The surface covered by this antibody Fv was a helical face of a transposase IS200-like domain-containing protein from Bacteroidota. Aromatic and aliphatic side chains lay there among charged ones, including several arginines.

Target sequence: MPVRFQHDQQPNSIYFVTFTCYKWLPLFRETNAYDAVYKWFDSLYRNNIYVTGYVIMPNHVHALLYFPQMPKSLNTIIGNAKRFLAYQIIRRLEEKKPLTCWIHCMPV

Starting design: VH: EVQLVESGGGLVQPGGSLRLSCAASGYTFSYYTMNWVRQAPGKGLEWVGMIDPGDGKTRYNQKFKDRFTISVDKSKNTLYLQMNSLRAEDTAVYYCARDLSELNPGDLAYWGQGTLVTVSS VL: DIQMTQSPSSLSASVGDRVTITCRASKTIYDFLAWYQQKPGKAPKLLIYSADELQSGVPSRFSGSGSGTDFTLTISSLQPEDFATYYCQQPVFLPSTFGQGTKVEIK

A model of the two together, with the target as the first chain:
Amino acid sequence: MPVRFQHDQQPNSIYFVTFTCYKWLPLFRETNAYDAVYKWFDSLYRNNIYVTGYVIMPNHVHALLYFPQMPKSLNTIIGNAKRFLAYQIIRRLEEKKPLTCWIHCMPV
Amino acid sequence: EVQLVESGGGLVQPGGSLRLSCAASGYTFSYYTMNWVRQAPGKGLEWVGMIDPGDGKTRYNQKFKDRFTISVDKSKNTLYLQMNSLRAEDTAVYYCARDLSELNPGDLAYWGQGTLVTVSS
Amino acid sequence: DIQMTQSPSSLSASVGDRVTITCRASKTIYDFLAWYQQKPGKAPKLLIYSADELQSGVPSRFSGSGSGTDFTLTISSLQPEDFATYYCQQPVFLPSTFGQGTKVEIK
């Protein structure tokens, strides 16, 4: 679940965002979807949004985003990112066998 | 302005081959997945396949995998559809289409006007 | 393959009517649902993406809703230029699939 923004949208702000995989499954590792996260970062740079720090873990992503000029809708930007990363993960999971996913899921 | 222009359609006999082209302009070609979608006369839309021009990876509707090949020439910003072993049921208007944005793959916001392929004796 | 079933297959309506078209996916597609409008002899036009996001340049009388398997396109007050065929599409599972279409005709 992403971290909620602290206040109303303001320019020159730094926001901490988190994208967590369903049930803490290590889906970034299982799908090798790290390049999709960097593609998202590239799209941010093209829109004058800068990633000042990040961690990509097997099961979640943390990022610090600097907004020198706030866009029309911050929620839309974050929503698009979530949908894009989910799309990449879903697509790559479809390319893998479902039994592989079961084998990599840790037992309770 | 994004522009997509298909060409290469026409009349072809069953068992024949045809290559369609889609000339793209107004955007960075390698950033966006390109799609082929077809529509038989009086029928609905059918996805043929797609290609990522950045790495050349293709995905096909399995219905067409053995007969149709999607490729690009990045130096010409051109998408191709090679169709072999054509059948009457392949008669359709063929559209090329581009994604809405880098982060909205598969949402087809930009379409050409289509090129008609007729497969008839 | 994911089957996309639209309802109804066709409808007749008058200018000013509220029109509702539904689309059902054979398994969850989350919010990965697009709606297209197509007029005879023309390429499809994207109306809605991500289930409820209005494409630029599309009139606000068009709206989308739903998630999971059940989705709706609504035209709040039908205009003469809205008589067309409408398609839903899921872009996330391969092969990408479209609904069979809904033809909206003038009454």
């Amino acid at each position: 679940m992403p971290v909620r923004f602290q206040h109303d949208q303001q320019p020159n702000s730094i926001y901490f965002v988190t994208f967590t995989c369903y049930k803490w499954l290590p889906l970034f590792r299982e799908t090798n979807a790290y390049d999709a996260v960097y593609k998202w970062f590239d799209s941010l740079y093209r829109n004058n949004i800068y990633v000042t720090g990040y961690v990509i873990m097997p099961n979640h992503v943390h990022a610090l985003l600097y907004f020198p000029q706030m866009p029309k809708s911050l929620n839309t930007i974050i929503g698009n990112a979530k949908r894009f990363l989910a799309y990449q993960i879903i697509r790559r999971l479809e390319e893998k066998k479902p039994l592989t996913c079961w084998i990599h899921c840790m037992p309770v | 302005e994004v522009q997509l222009v298909e060409s290469g359609g026409g009349l072809v006999q069953p068992g024949g081959s045809l290559r369609l082209s889609c000339a793209a302009s107004g955007y960075t070609f390698s950033y966006y997945t390109m799609n082929w979608v077809r529509q038989a006369p009086g029928k609905g839309l059918e996805w043929v396949g797609m290609i990522d021009p950045g790495d050349g990876k293709t995905r096909y509707n399995q219905k067409f995998k053995d007969r149709f090949t999607i490729s690009v020439d990045k130096s010409k910003n051109t998408l191709y559809l090679q169709m072999n072993s054509l059948r009457a049921e392949d008669t359709a208007v063929y559209y090329c289409a581009r994604d809405l944005s880098e982060l909205n793959p598969g949402d087809l916001a930009y379409w050409g006007q289509g090129t008609l392929v007729t497969v008839s004796s | 393959d994911i089957q996309m079933t639209q309802s109804p297959s066709s409808l007749s309506a008058s200018v000013g009517d509220r029109v509702t078209i539904t689309c059902r996916a054979s398994k969850t597609i989350y919010d990965f649902l697009a709606w297209y409008q197509q007029k005879p002899g023309k390429a499809p036009k994207l109306l809605i993406y991500s289930a409820d996001e209005l494409q630029s340049g599309v009139p606000s009388r068009f709206s989308g809703s739903g998630s999971g398997t059940d989705f709706t396109l609504t035209i709040s007050s039908l205009q003469p230029e809205d008589f067309a065929t409408y398609y839903c599409q899921q872009p996330v599972f391969l092969p990408s699939t479209f609904g069979q279409g809904t033809k909206v005709e003038i009454k």

Every structure here came from computation, as did every verdict on whether binding strengthened, weakened or held steady; nothing was measured. Binder residues carry HC or LC for the heavy or light chain, each numbered sequentially, and unprefixed residues belong to the target.

The first variant combined HC Y31F, HC L103Y, LC F32M and LC L94F. Originally, HC Y31 rested against R46, HC L103 against W40, S43 and F84, LC F32 against R83, A86 and Y87, and LC L94 against R91. Predicted affinity was far lower than for the starting design. No reliable binding pose emerged, so the cause remained unclear.

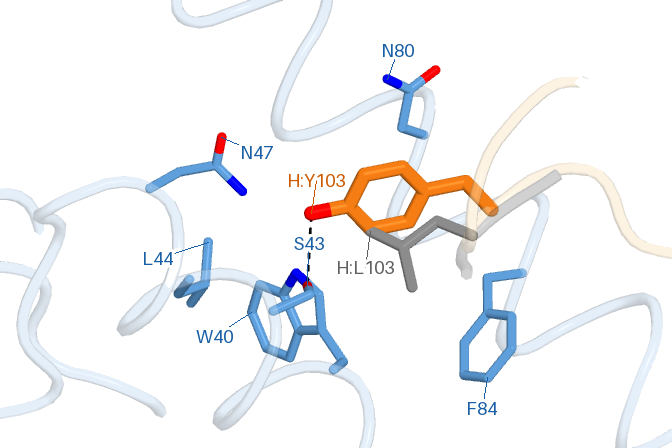
HC L103Y, with the old side chain gray, the new one orange and target residues, including W40, S43 and F84, blue. The close-ups each come from a single predicted structure, whose polar contacts are dashed; only those that persist from model to model count as bonds in the text.

Again from the start, LC F93W and LC L94Y enlarged neighbours that touched I90 and E94, and R91, respectively. The result was much lower predicted affinity. The binder could not be placed with confidence; perhaps the larger rings crowded the helix.

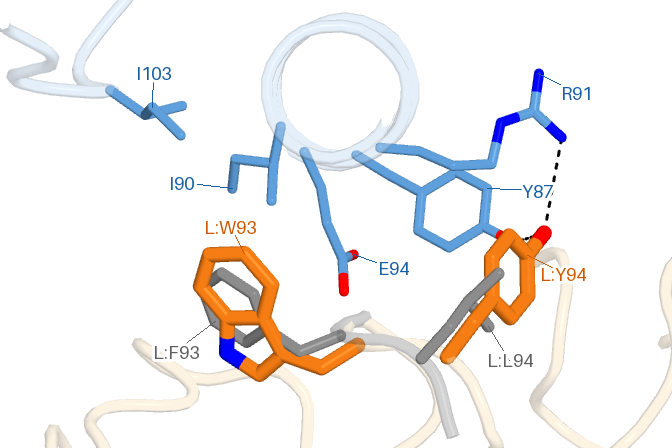
LC F93W and LC L94Y near I90, R91 and E94.

LC P91D replaced a CDR-L3 proline that only grazed Y87. Predicted affinity was higher, making this the best design so far. The aspartate formed a salt bridge with R91 and a hydrogen bond to Y87, while backbone hydrogen bonds reached both. Either these contacts or relief from proline's backbone constraints could have helped.

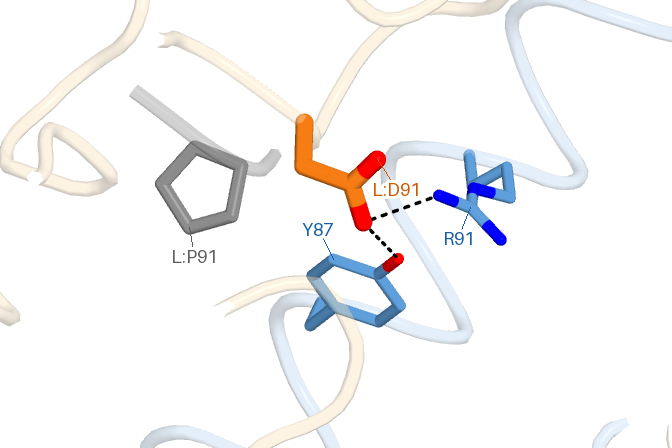
LC P91D beside Y87 and R91.

On that background came HC E102D, shortening an acid that touched S43 and paired with R46, and LC V92I, enlarging a side chain against Y87 and I90. Both were carried forward, as predicted affinity was higher again. The aspartate kept the salt bridge and hydrogen-bonded to S43, and the isoleucine added a backbone hydrogen bond to R91. Together they apparently outweighed a new close approach between the positive charges of HC R59 and target R91.

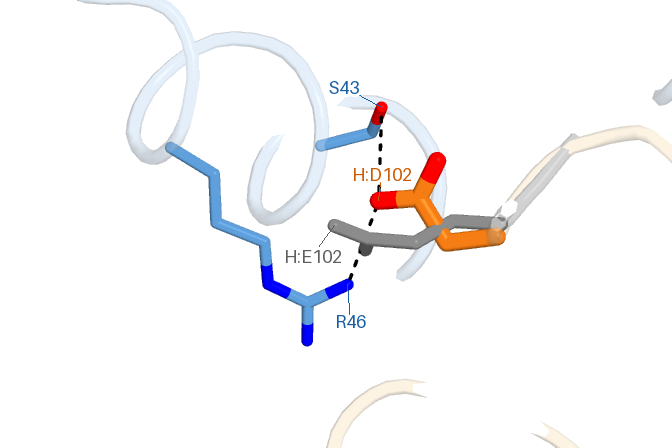
HC E102D beside S43 and R46.

HC D52N, HC D102R, LC D31L and LC D91S removed aspartates paired with K39, R46, R83 and R91, respectively. This variant had far lower predicted affinity and no dependable pose. Stripping away acids while adding an arginine probably suited this basic surface poorly.

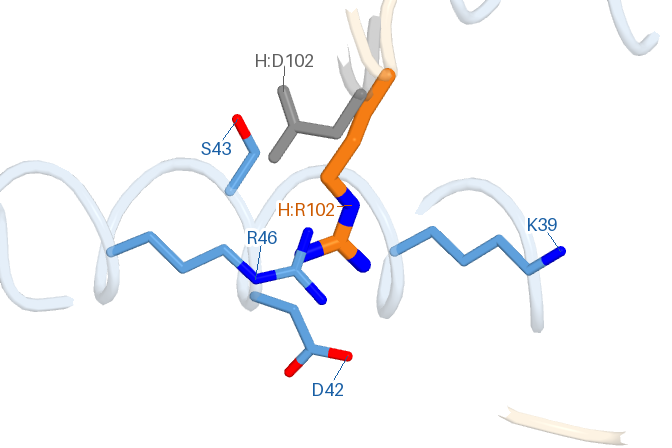
HC D102R overlaid on the earlier design's pose, near K39, S43 and R46.

Next, HC D102F replaced the acid bonded to S43 and R46, and LC S50Q lengthened a serine hydrogen-bonded to R83. Predicted affinity came out much lower. The phenylalanine lay against K39, S43 and R46 and the glutamine against R83, but packing seemed a poor substitute for the lost polar bonds.

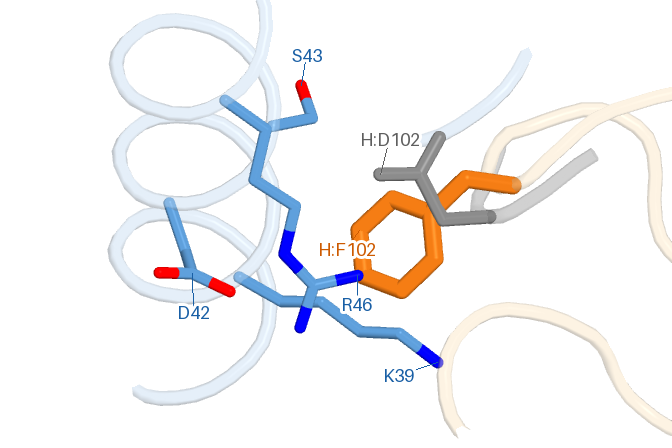
HC D102F among K39, D42, S43 and R46.

Another variant made HC L103W, at the contact with W40, S43 and F84, alongside LC D31Q, LC F93K and LC L94W. Those light-chain sites had supplied a salt bridge to R83, packing against I90 and E94, and packing against R91, respectively. Far lower predicted affinity followed. The pose was too uncertain to interpret, though the bulky tryptophans may have been hard to fit.

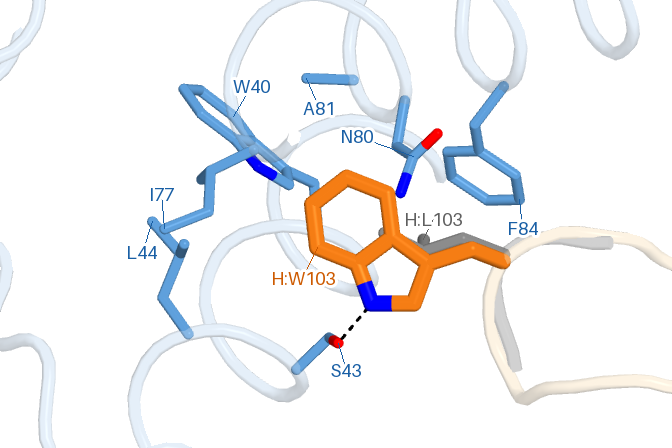
HC L103W near W40, S43, N80 and F84.

HC T33S altered a residue with no stable target contact, while LC D91T replaced the aspartate bonded to Y87 and R91. Predicted affinity was essentially unchanged, and the variant was not kept. HC S33 stayed out of contact and LC T91 merely brushed R83 and Y87. This suggested that the earlier gain owed more to losing proline than to gaining a salt bridge.

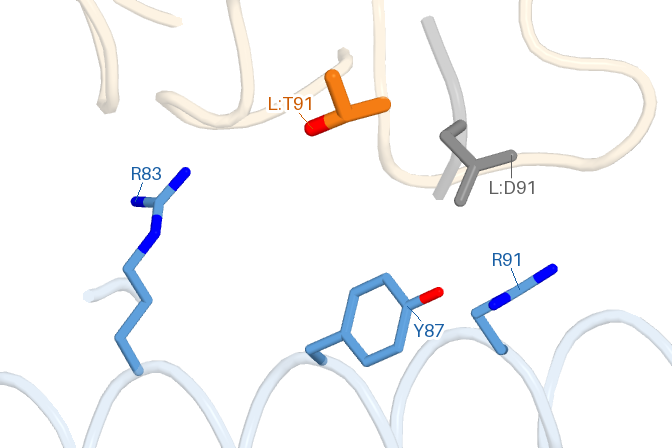
LC D91T with R83, Y87 and R91.

HC S101T added a methyl group to a CDR-H3 residue that lacked a steady partner. Predicted affinity stayed about level, and the best design so far stood. The threonine found no lasting contact either, which probably explained the indifference.

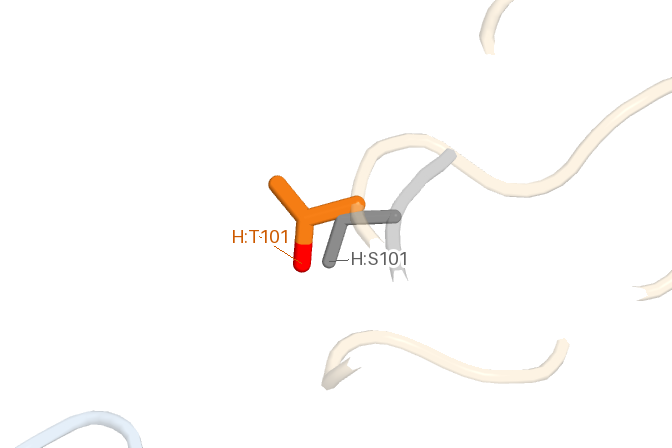
HC S101T, with no target residue near enough to draw.

HC D52N neutralized the partner of K39, while HC L103S, LC I92N and LC F93H made hydrophobic positions more polar. The leucine had touched W40, S43 and F84, the isoleucine Y87, I90 and R91, and the phenylalanine I90 and E94. Predicted affinity dropped sharply. No trustworthy pose remained, plausibly because charge pairing and nonpolar packing were weakened together.

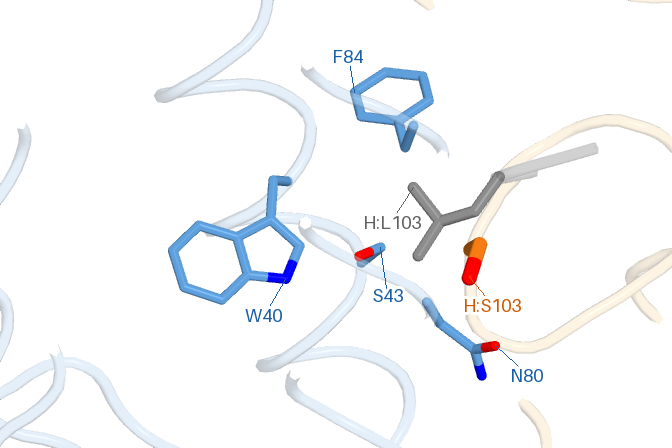
HC L103S near W40, S43, N80 and F84.

HC Y31D exchanged the ring against R46 for an acid, and LC F93Y added a hydroxyl to the ring against I90 and E94. The pair gave lower predicted affinity. HC D31 did form a salt bridge with R46, but LC Y93 lost I90 and LC I92 lost its backbone bond to R91. Those losses may have outweighed the new charge pair.

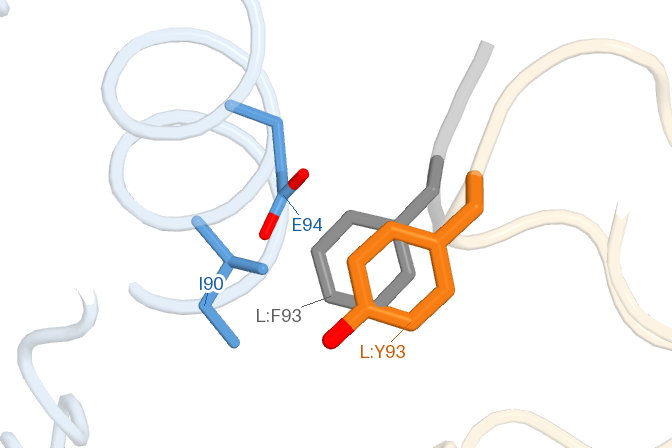
LC F93Y beside I90 and E94.

HC S101T and LC D91T then returned with HC N104L and LC L94D. Neither heavy-chain residue had a steady contact; LC D91 bonded to Y87 and R91, and LC L94 leaned on R91. Predicted affinity was higher, and all four replacements entered the best design so far.

HC L104 now packed against R83 and Y87, and LC D94 took over the salt bridge to R91, while the threonines made only glancing contacts. Elsewhere, HC R59 traded a salt bridge with E95 for a hydrogen bond to Y87, and HC P105 lost touch with F84. The new packing and relocated acid were plausible contributors, although neither was tested alone.

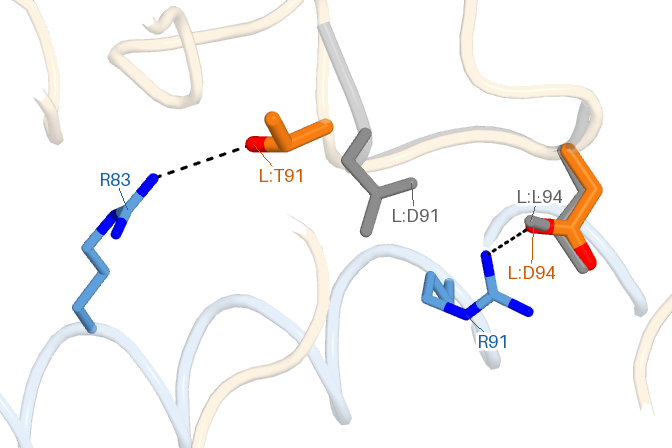
LC D91T and LC L94D near R83 and R91, with the earlier binder overlaid on the variant's pose.

The next variant combined LC D31S, LC F32Y, LC S50G and LC I92V. The aspartate had skimmed R83, the phenylalanine touched R83 and Y87, the serine hydrogen-bonded to R83, and the isoleucine met Y87, I90 and R91. With predicted affinity about the same, these were not adopted. Contacts to R83 from LC positions 31 and 50 vanished and LC V92 packed less widely. LC Y32 may have compensated by reaching I90 and hydrogen-bonding to the backbone of R83 and Y87.

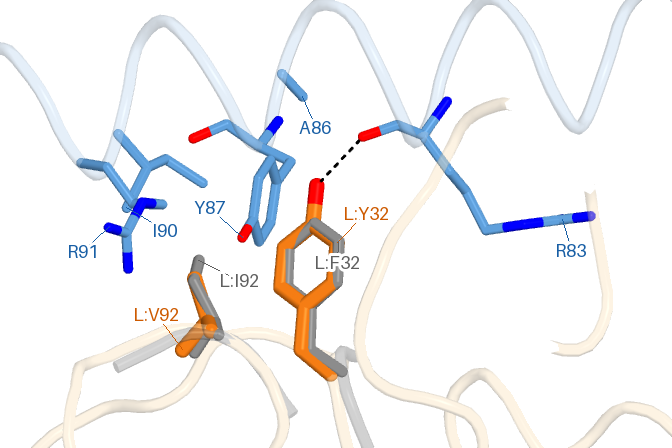
LC F32Y and LC I92V with R83, Y87, I90 and R91.

HC T101H enlarged a residue that just reached N80, and HC D102N neutralized the acid bonded to S43 and R46. Predicted affinity was lower. The histidine hydrogen-bonded to N80 and the asparagine held S43, but its bonds to R46 were gone, the likeliest cost.

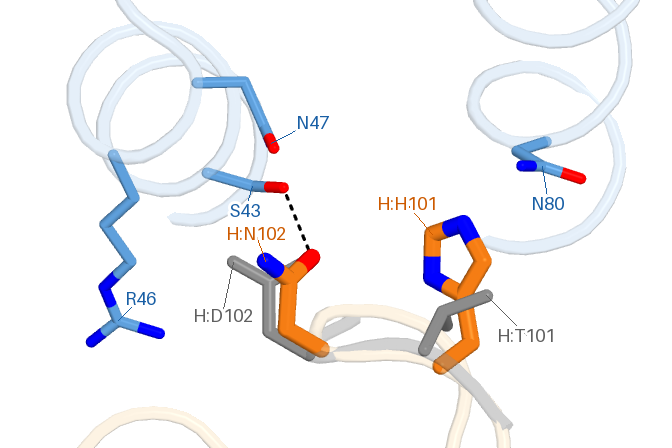
HC D102N and HC T101H near S43, R46 and N80.

HC Y31D was tried again, now with HC T101R, replacing the ring on R46 and the threonine at the edge of N80. This also lowered predicted affinity. HC D31 found no stable partner, and HC D102 lost its backbone bond to R46. HC R101 hydrogen-bonded to N80 but sat near R83, where repulsion may have added to the loss.

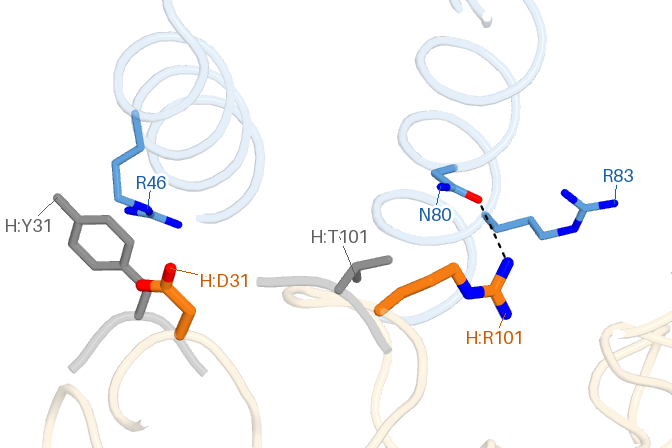
HC T101R and HC Y31D with R46, N80 and R83.

HC D52L and LC F32L put leucines in place of the acid paired with K39 and the ring against R83 and Y87. Predicted affinity fell a long way. HC L52 made no steady contact and LC L32 retained only Y87. A restored salt bridge from LC D31 to R83 apparently could not make up the difference.

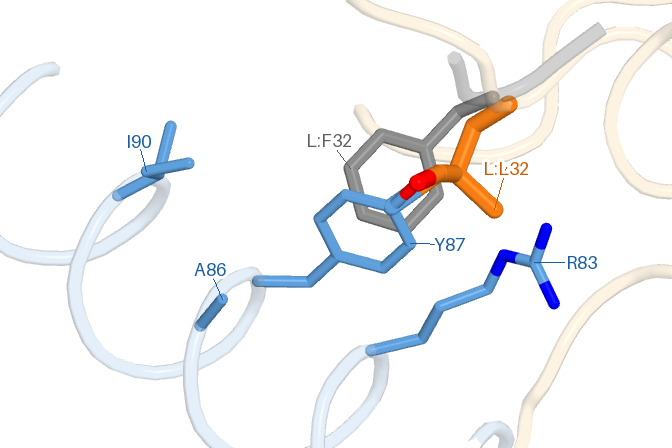
LC F32L near R83, A86, Y87 and I90.

HC R59W, HC D102T, HC L104M and LC S50W came together. The arginine had bonded to Y87, the aspartate to S43 and R46, and the serine to R83, while the leucine lay against R83 and Y87. The combination had much lower predicted affinity. HC W59 lacked a steady contact, HC T102 bonded to S43 and N47, HC M104 touched F84 and Y87, and LC W50 touched N80 and R83. Losing the R46 salt bridge was again one possible cause.

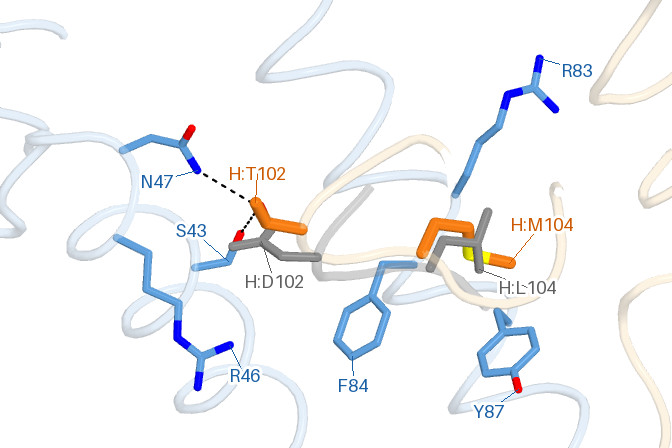
HC D102T and HC L104M with S43, R46, N47, F84 and Y87.

The best design overall carried HC S101T, HC E102D, HC N104L, LC P91T, LC V92I and LC L94D. Its predicted affinity was far higher than that of the start, and its interface was modelled with confidence.

Final design: VH: EVQLVESGGGLVQPGGSLRLSCAASGYTFSYYTMNWVRQAPGKGLEWVGMIDPGDGKTRYNQKFKDRFTISVDKSKNTLYLQMNSLRAEDTAVYYCARDLTDLLPGDLAYWGQGTLVTVSS VL: DIQMTQSPSSLSASVGDRVTITCRASKTIYDFLAWYQQKPGKAPKLLIYSADELQSGVPSRFSGSGSGTDFTLTISSLQPEDFATYYCQQTIFDPSTFGQGTKVEIK

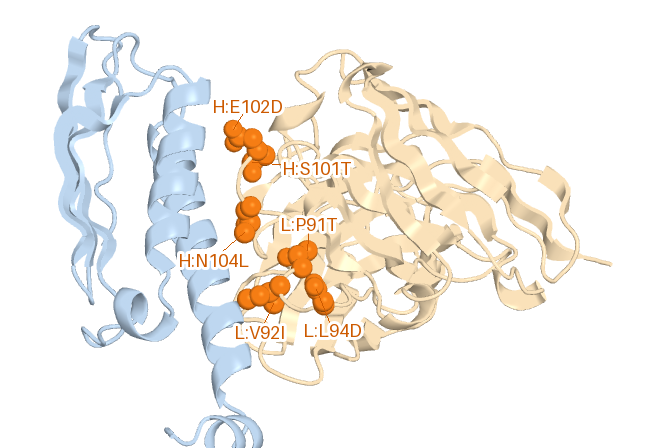
The final complex, with the target pale blue, the binder pale orange and side chains that differ from the start as orange spheres.

Overall, the predictions favored short acids facing the target's basic residues: HC D52 at K39, HC D102 at R46 and S43, and LC D94 at R91. They also favored moderately sized hydrophobic side chains, with HC L103 against W40 and F84, HC L104 and LC I92 around Y87, and LC F93 against I90. Aromatic rings appeared to suit HC 31 and LC 32, while LC 91 accepted either aspartate or threonine in place of proline.

The predictions disfavored variants that removed the acid at HC 52 or HC 102, put arginine near the target's own arginines, swapped HC L103 for a large ring or serine, replaced LC F93, or placed an aromatic at LC 94. Because those replacements came in combinations, they were patterns to avoid rather than individually established effects.